The target is an antitoxin Xre/MbcA/ParS-like toxin-binding domain-containing protein from Bacteroidota.

Target sequence: MVSQAVQLKKIKNIPNIRNYADIFFYIRNHTIDWSYLNYLKELTTFSDEVISDWLNISVKTLRAYRKPETTFKDNLKEHIVLILSLYEHGTSVFEHKENFDQWLNTKNVFFDGNEPKNYLDTIMGIKFIDDRLTAIEYGDNV

Starting minibinder, our first template: SEELEKLLKELEELLARLEKNFPRDKKNGKKAIEKAIKDGDDEKTDMLSKETEILIKMYKDRIAGAKRRIKEVREAL

Predicted starting complex, target first:
Amino acid sequence: MVSQAVQLKKIKNIPNIRNYADIFFYIRNHTIDWSYLNYLKELTTFSDEVISDWLNISVKTLRAYRKPETTFKDNLKEHIVLILSLYEHGTSVFEHKENFDQWLNTKNVFFDGNEPKNYLDTIMGIKFIDDRLTAIEYGDNV
Amino acid sequence: SEELEKLLKELEELLARLEKNFPRDKKNGKKAIEKAIKDGDDEKTDMLSKETEILIKMYKDRIAGAKRRIKEVREAL
């Protein structure tokens, strides 16, 4: 049995969101299961209520999906992988996942005075956050 | 190795970019806050102050991290 720590290291090879074809092939070539949800839980300081809102499922469903034998619909697999890819980028930009979570939880002019965390519930919202991270990373924050 | 030398060059370019952009973005943040204060917009002032504080912390952490990684790569060469 591969330990959870070793499992989490395997998951870290998620492609960049900007390489959407690579994301597509990643999902096809990997088993996107409950270990990916556990990894997301480890990456974020946000509650199950927030995560379930992102994934458009109930908290009860989110907790049921943490069982090893649960299979996911394709749209849920894609959503999970995109959020994980976003976290890899955001953690890289902010050095620490806690700093990225703080930014996600802070009202922002580029998000019309809203918190960026409110935009993870759609693929286009995730892409918009990723575009903002790139702008911050390369100094295009004008 | 060639891989380490490539990584070192990338880290040095990142550090140079961070050190160039930090004072510019800090100044722009302060200017935006001053404008919001002058406009009497307390909500925007608070939002911009928090955004600027987060940005400053991000730059400080990234610069420190880049310097640490550069030192580690140089020692490995």

Every structure and binding effect here is inferred by computation rather than observed in an experiment.

## Positions 17 and 47

Binder R17 rests against target Y138, and binder M47 against target K107, N108, V109 and G113. How do R to V at position 17 and M to S at position 47 affect recognition of the target?

Predicted recognition suffers, so the template stays. The variant cannot be placed reliably on the target. Shorter side chains may give up useful packing, but either substitution could be responsible.

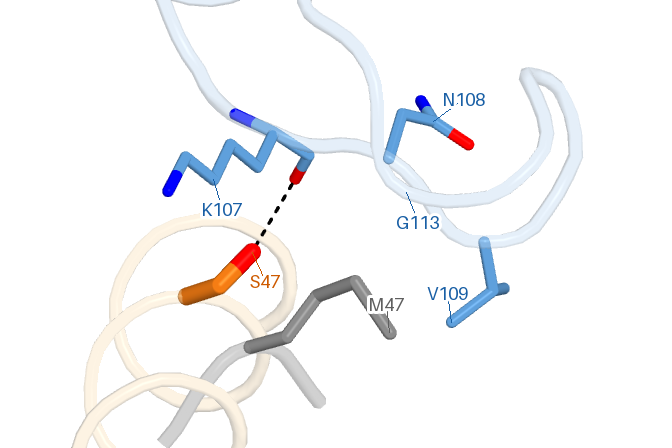
M to S at position 47, with the old side chain gray, the new one orange, and target K107, N108, V109 and G113 blue. Here and below, any dashes link polar atoms that lie close in one sampled model; the discussion ignores those that don't recur across predictions.

## Position 38

K38, in the binder's first helix, makes no lasting contact with the target. What is the verdict on K to A at position 38?

Neutral, by prediction, and we keep the template. Alanine makes no lasting contact either, which probably explains the indifference.

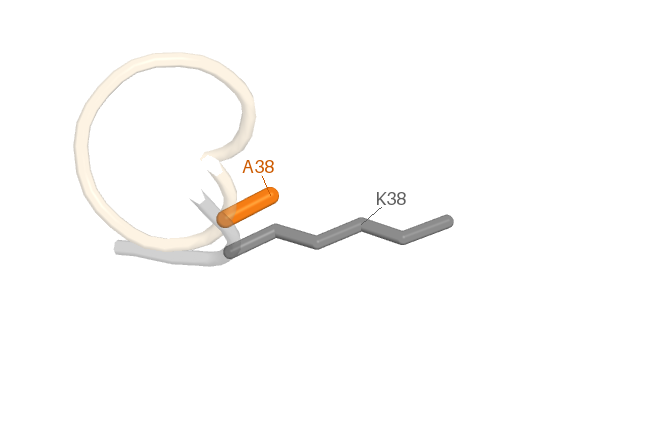
K to A at position 38, with no target residue close enough to draw.

## Positions 17 and 54

Binder R17 touches target Y138, while binder I54 lies against target Q102, W103 and T106. What happens with R to Y at position 17 and I to H at position 54?

Modelled binding deteriorates, and neither substitution is kept. No dependable complex emerges. Polar histidine may suit the tryptophan patch less well than isoleucine, though losing the arginine could also matter.

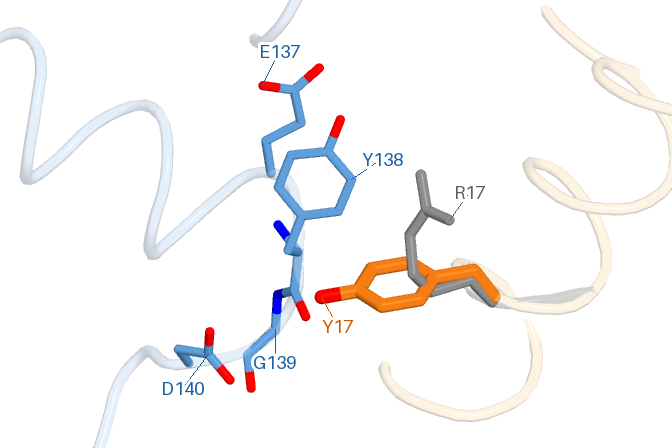
R to Y at position 17, overlaid on the template's pose beside target E137, Y138, G139 and D140.

## Positions 57 and 61

Binder K57 grazes target N99, and binder D61 hydrogen-bonds to that asparagine while touching target E95. Does a variant with K to L at position 57 and D to K at position 61 bind more tightly than the template?

No, it is predicted to bind less tightly and is set aside. Its placement is uncertain. One possible cause is that neither new side chain can accept a hydrogen bond from target N99.

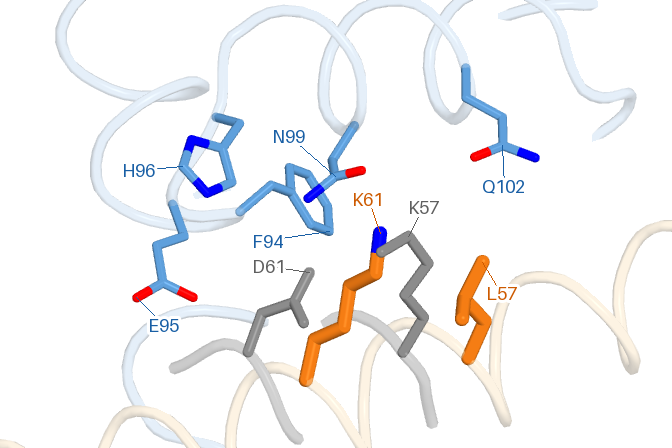
D to K at position 61 and K to L at position 57, near target E95, N99 and Q102.

## Positions 57 and 58

Binder K57 only brushes target N99, but binder M58 nestles among target V93, F94 and I136. Can K to S at position 57 with M to D at position 58 out-bind the template?

No, it falls short in the prediction, and the template stands. There is no convincing bound arrangement. Burying a charge among hydrophobic side chains is costly, so aspartate is the likelier culprit, although it is not tested alone.

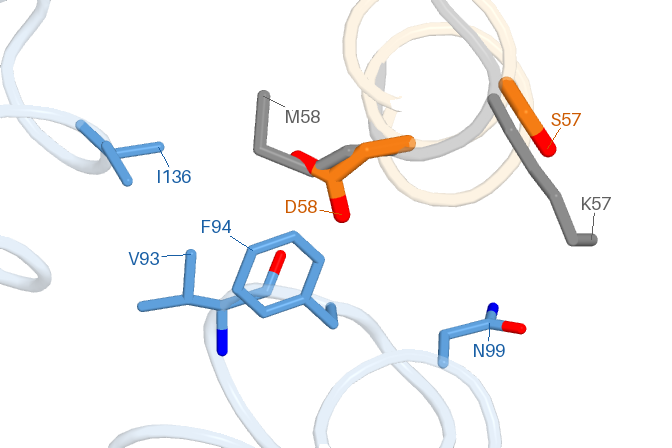
M to D at position 58 and K to S at position 57, overlaid on the template's pose with target V93, F94, N99 and I136.

## Positions 51 and 62

Binder E51 touches target N108 and V109, hydrogen-bonding to the latter's backbone. Binder R62 touches target E95 and V93, also bonding to the valine's backbone. How does recognition respond to E to D at position 51 and R to M at position 62?

It is expected to suffer, so both are dropped. The variant finds no trustworthy fit. Aspartate may be too short to reach its partner, and methionine cannot donate arginine's hydrogen bond.

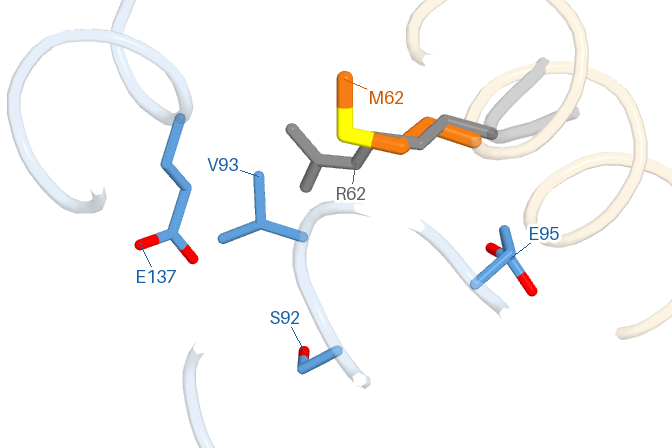
R to M at position 62, overlaid on the template's pose near target S92, V93, E95 and E137.

## Positions 51 and 69

Binder E51 meets the target loop at N108 and V109, and binder R69 forms a salt bridge with target E95. Your verdict on E to K at position 51 and R to Y at position 69?

Detrimental, as computed, and the template is unchanged. Without a reliable complex, we can only suspect the charge reversal beside the loop, tyrosine's inability to form a salt bridge, or both.

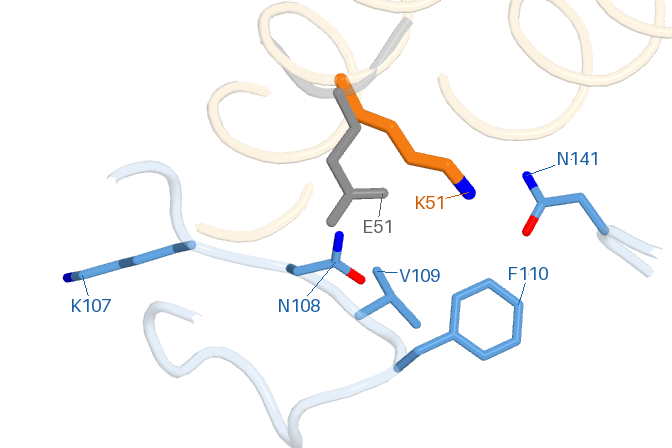
E to K at position 51, overlaid on the template's pose near target N108, V109 and F110.

## Position 11

L11, in the binder's first helix, has no steady partner on the target. What happens to binding with L to N at position 11?

Predicted binding improves, and this variant becomes the template. Asparagine has no steady partner either, so the contacts do not explain the gain.

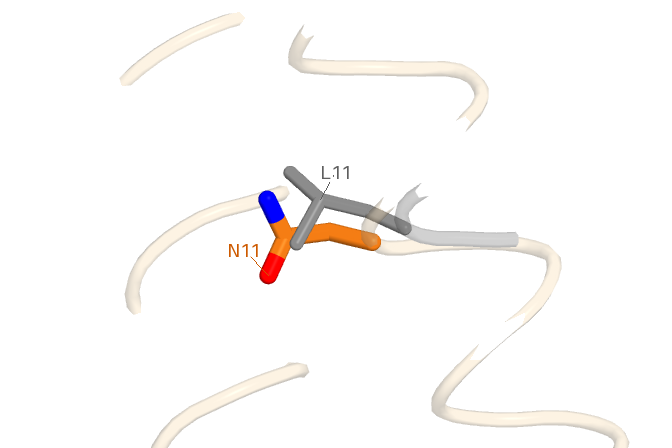
L to N at position 11, with no target residue within drawing range.

## Position 62

In the new template, binder R62 leans on target V93 and hydrogen-bonds to its backbone. Does R to F at position 62 make binding tighter?

No, modelled binding is far weaker, and arginine stays. The variant has no well-defined place on the target. Phenylalanine offers bulk without charge or a side-chain hydrogen-bond donor, which suggests that arginine's polar tip matters here.

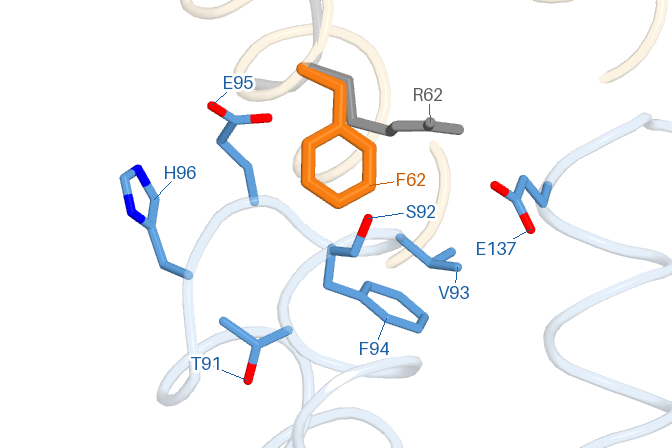
R to F at position 62, overlaid on the template's pose near target S92, V93, F94 and E95.

## Positions 18 and 19

Neither L18 nor E19 of the binder touches the target consistently. Can L to A at position 18 with E to Q at position 19 out-bind the template?

Yes, by a large predicted margin, and both join N11 in the template. Neither new residue holds a target contact. Binder M58 even loses its packing with target V93, and binder R68 a salt bridge with target E95. The contacts leave this gain unexplained, and neither substitution can take sole credit.

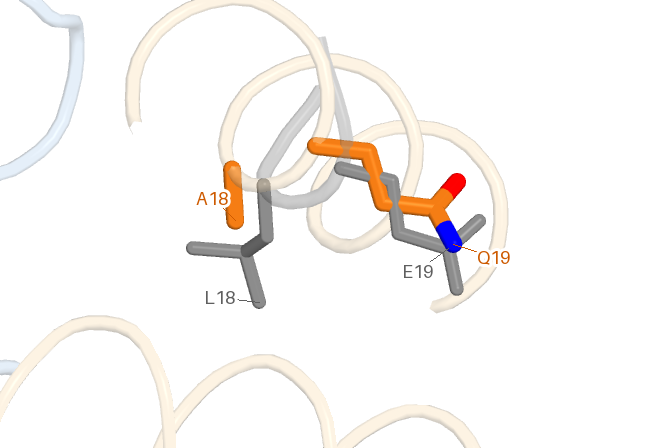
L to A at position 18 and E to Q at position 19, with no target residue near enough to show.

## Positions 51 and 69 revisited

Binder E51 now rests on target N108, and binder R69 still pairs with target E95. What do E to H at position 51 and R to Y at position 69 do to recognition?

Computed recognition suffers, and we discard the pair. Histidine only skims target W103, N108 and V142, while tyrosine has no regular contact. Binder M47 loses target G113, although binder R62 gains a hydrogen bond to the backbone of target S92. That bond apparently cannot repay the lost packing and salt bridge.

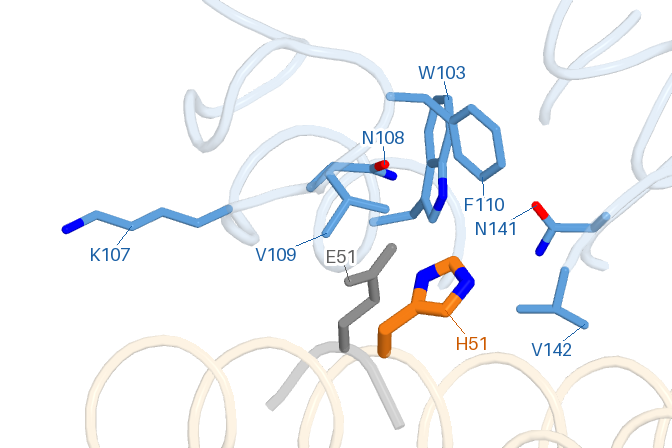
E to H at position 51, near target W103, N108, V109 and V142.

## Position 28

Binder N28 sits in the first helix without a persistent target contact. How would you judge N to E at position 28?

The prediction is neutral, so asparagine remains. Glutamate also finds no partner, and its charge seems to matter little here.

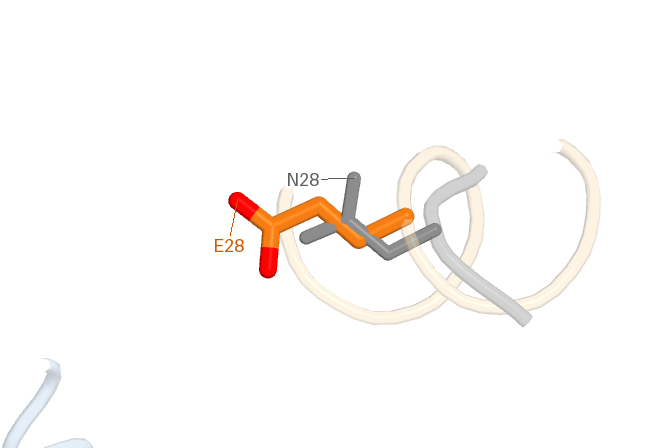
N to E at position 28, with no target residue close enough to appear.

## Position 51

Binder E51 lies against target N108. What happens to binding when the only substitution is E to K at position 51?

It is predicted to deteriorate sharply, and we retain glutamate. No credible complex forms in the model. This time the damage belongs to one substitution. Since the variants with aspartate and histidine also lose ground, the site plausibly needs both glutamate's reach and its hydrogen-bond acceptors.

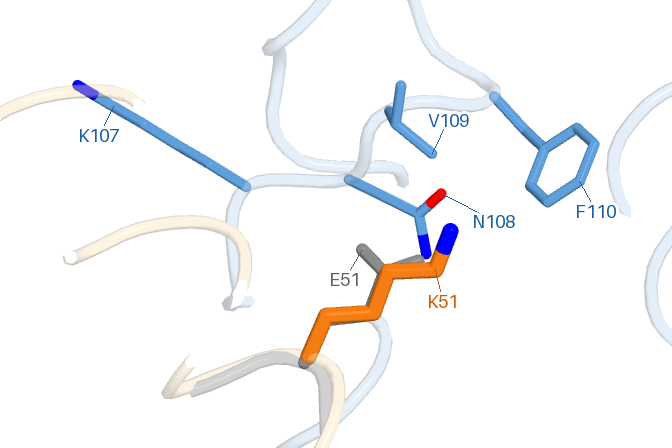
E to K at position 51, overlaid on the template's pose beside target K107, N108, V109 and F110.

## Positions 24 and 61

Binder R24 hydrogen-bonds to the backbone of target G139, while binder D61 touches target E95 and bonds to target N99. Do R to S at position 24 and D to Y at position 61 tighten binding?

No, expected binding is about as tight, and the template stays. Serine loses the backbone bond, and tyrosine lies against target E95, H96 and N99. Binder K57 gains hydrogen bonds to target N99 and Q102, and binder M58 regains target V93. Gains and losses may simply cancel.

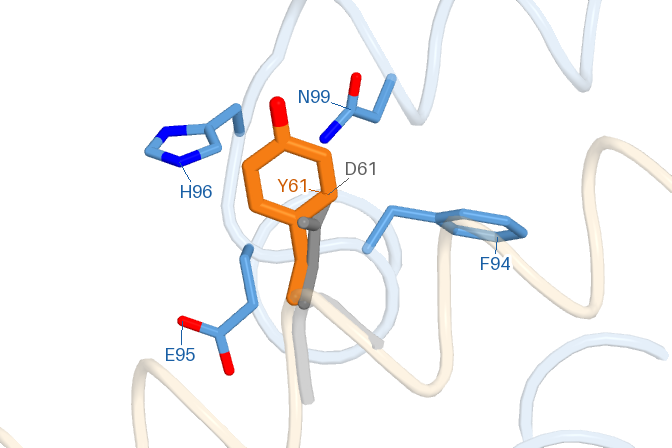
D to Y at position 61, with target F94, E95, H96 and N99.

## Positions 50 and 61

Binder K50 just reaches target T106, and binder D61 contacts target E95 and N99. Can K to R at position 50 with D to F at position 61 beat the template?

No, it roughly ties in the prediction and is not adopted. Arginine likewise only grazes target T106. Phenylalanine settles against target E95 and H96, while binder K57 again bonds to target N99 and Q102. Ring packing and the lysine's bonds may together stand in for aspartate.

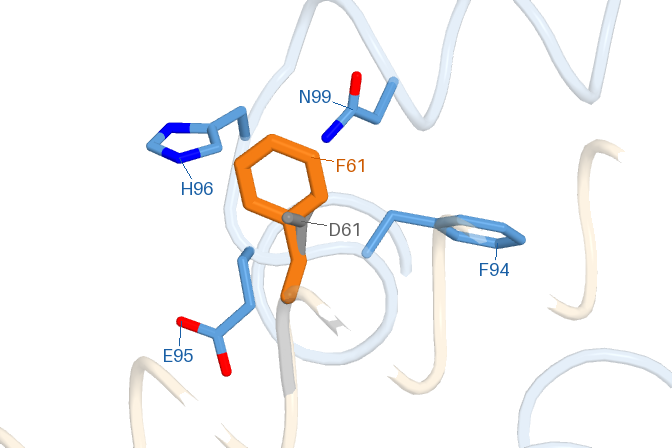
D to F at position 61, with target F94, E95, H96 and N99.

## Positions 61 and 65

Binder D61 bonds to target N99 and touches target E95, which binder G65 scarcely reaches. How does recognition fare with D to G at position 61 and G to N at position 65?

It suffers in the model, so neither is carried forward. Glycine hardly meets target E95, though the new asparagine packs against it and hydrogen-bonds to it. Binder K57, M58 and R62 gain contacts with target N99, V93 and S92, respectively. Those gains do not explain a decline; perhaps glycine at 61 leaves a gap or loosens the helix.

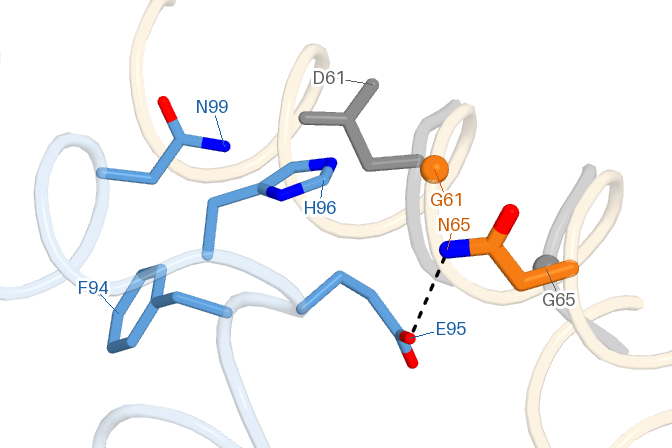
D to G at position 61 and G to N at position 65, with target F94, E95, H96 and N99.

## Positions 14 and 56

Binder L14 and I56, one in each helix, lack stable target contacts. What is the verdict on L to I at position 14 and I to T at position 56?

Beneficial, by prediction, and the variant becomes the template. Neither new residue engages the target steadily, but binder K44 now packs against target V109 and binder K50 against target T106. Binder E51 trades packing with target N108 for a hydrogen bond to target W103. The pair may act indirectly, by adjusting how the helices sit.

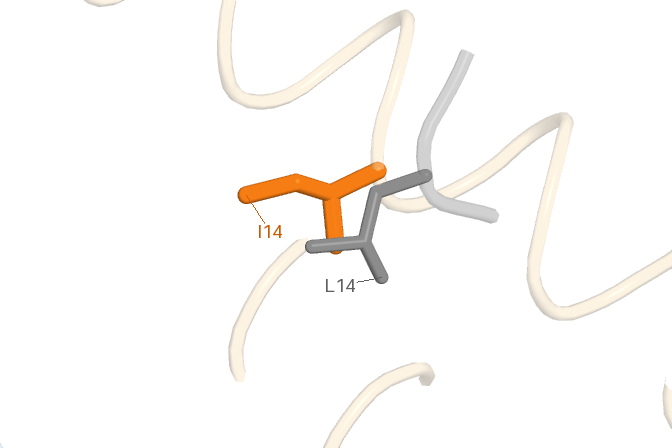
L to I at position 14, with no target residue near enough to draw.

## What does this target want?

That variant is the best overall, with far better predicted binding than the start. Its substituted residues are N11, I14, A18, Q19 and T56.

Final sequence: SEELEKLLKENEEILARAQKNFPRDKKNGKKAIEKAIKDGDDEKTDMLSKETEILTKMYKDRIAGAKRRIKEVREAL

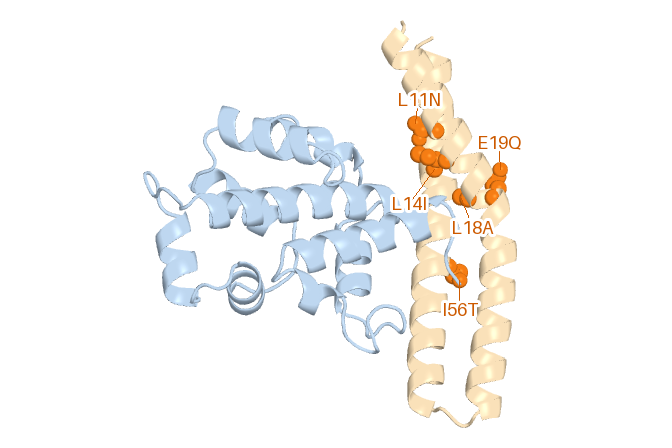
The final complex, with the target pale blue, the binder pale orange, and side chains that differ from the start as orange spheres.

The predictions favor an interface carried mainly by the binder's second helix. Hydrophobic side chains suit binder positions 47 and 48 at the target loop around V109, position 54 beside target W103, and positions 55 and 58 against target F94 and I136.

Around that packing, they favor long polar side chains on the binder: glutamate at 51 to hydrogen-bond with target W103 and N108, arginine at 62 for the backbone of target S92 and V93, and arginine at 69 to pair with target E95. From the first helix, binder R17 and R24 reach the backbone of target E137 and G139, although one variant loses R24 without a net cost. Binder position 61 appears to accept aspartate or an aromatic ring.

The clearest things to avoid in the binder are lysine at 51 and phenylalanine at 62. Paired substitutions warn, less certainly, against small or polar residues at 47, 54 and 58, glycine or lysine at 61, and replacing arginine at 17 or 69. Every predicted gain comes from positions without steady target contact, so the predictions favor preserving the contact residues while varying the scaffold that presents them.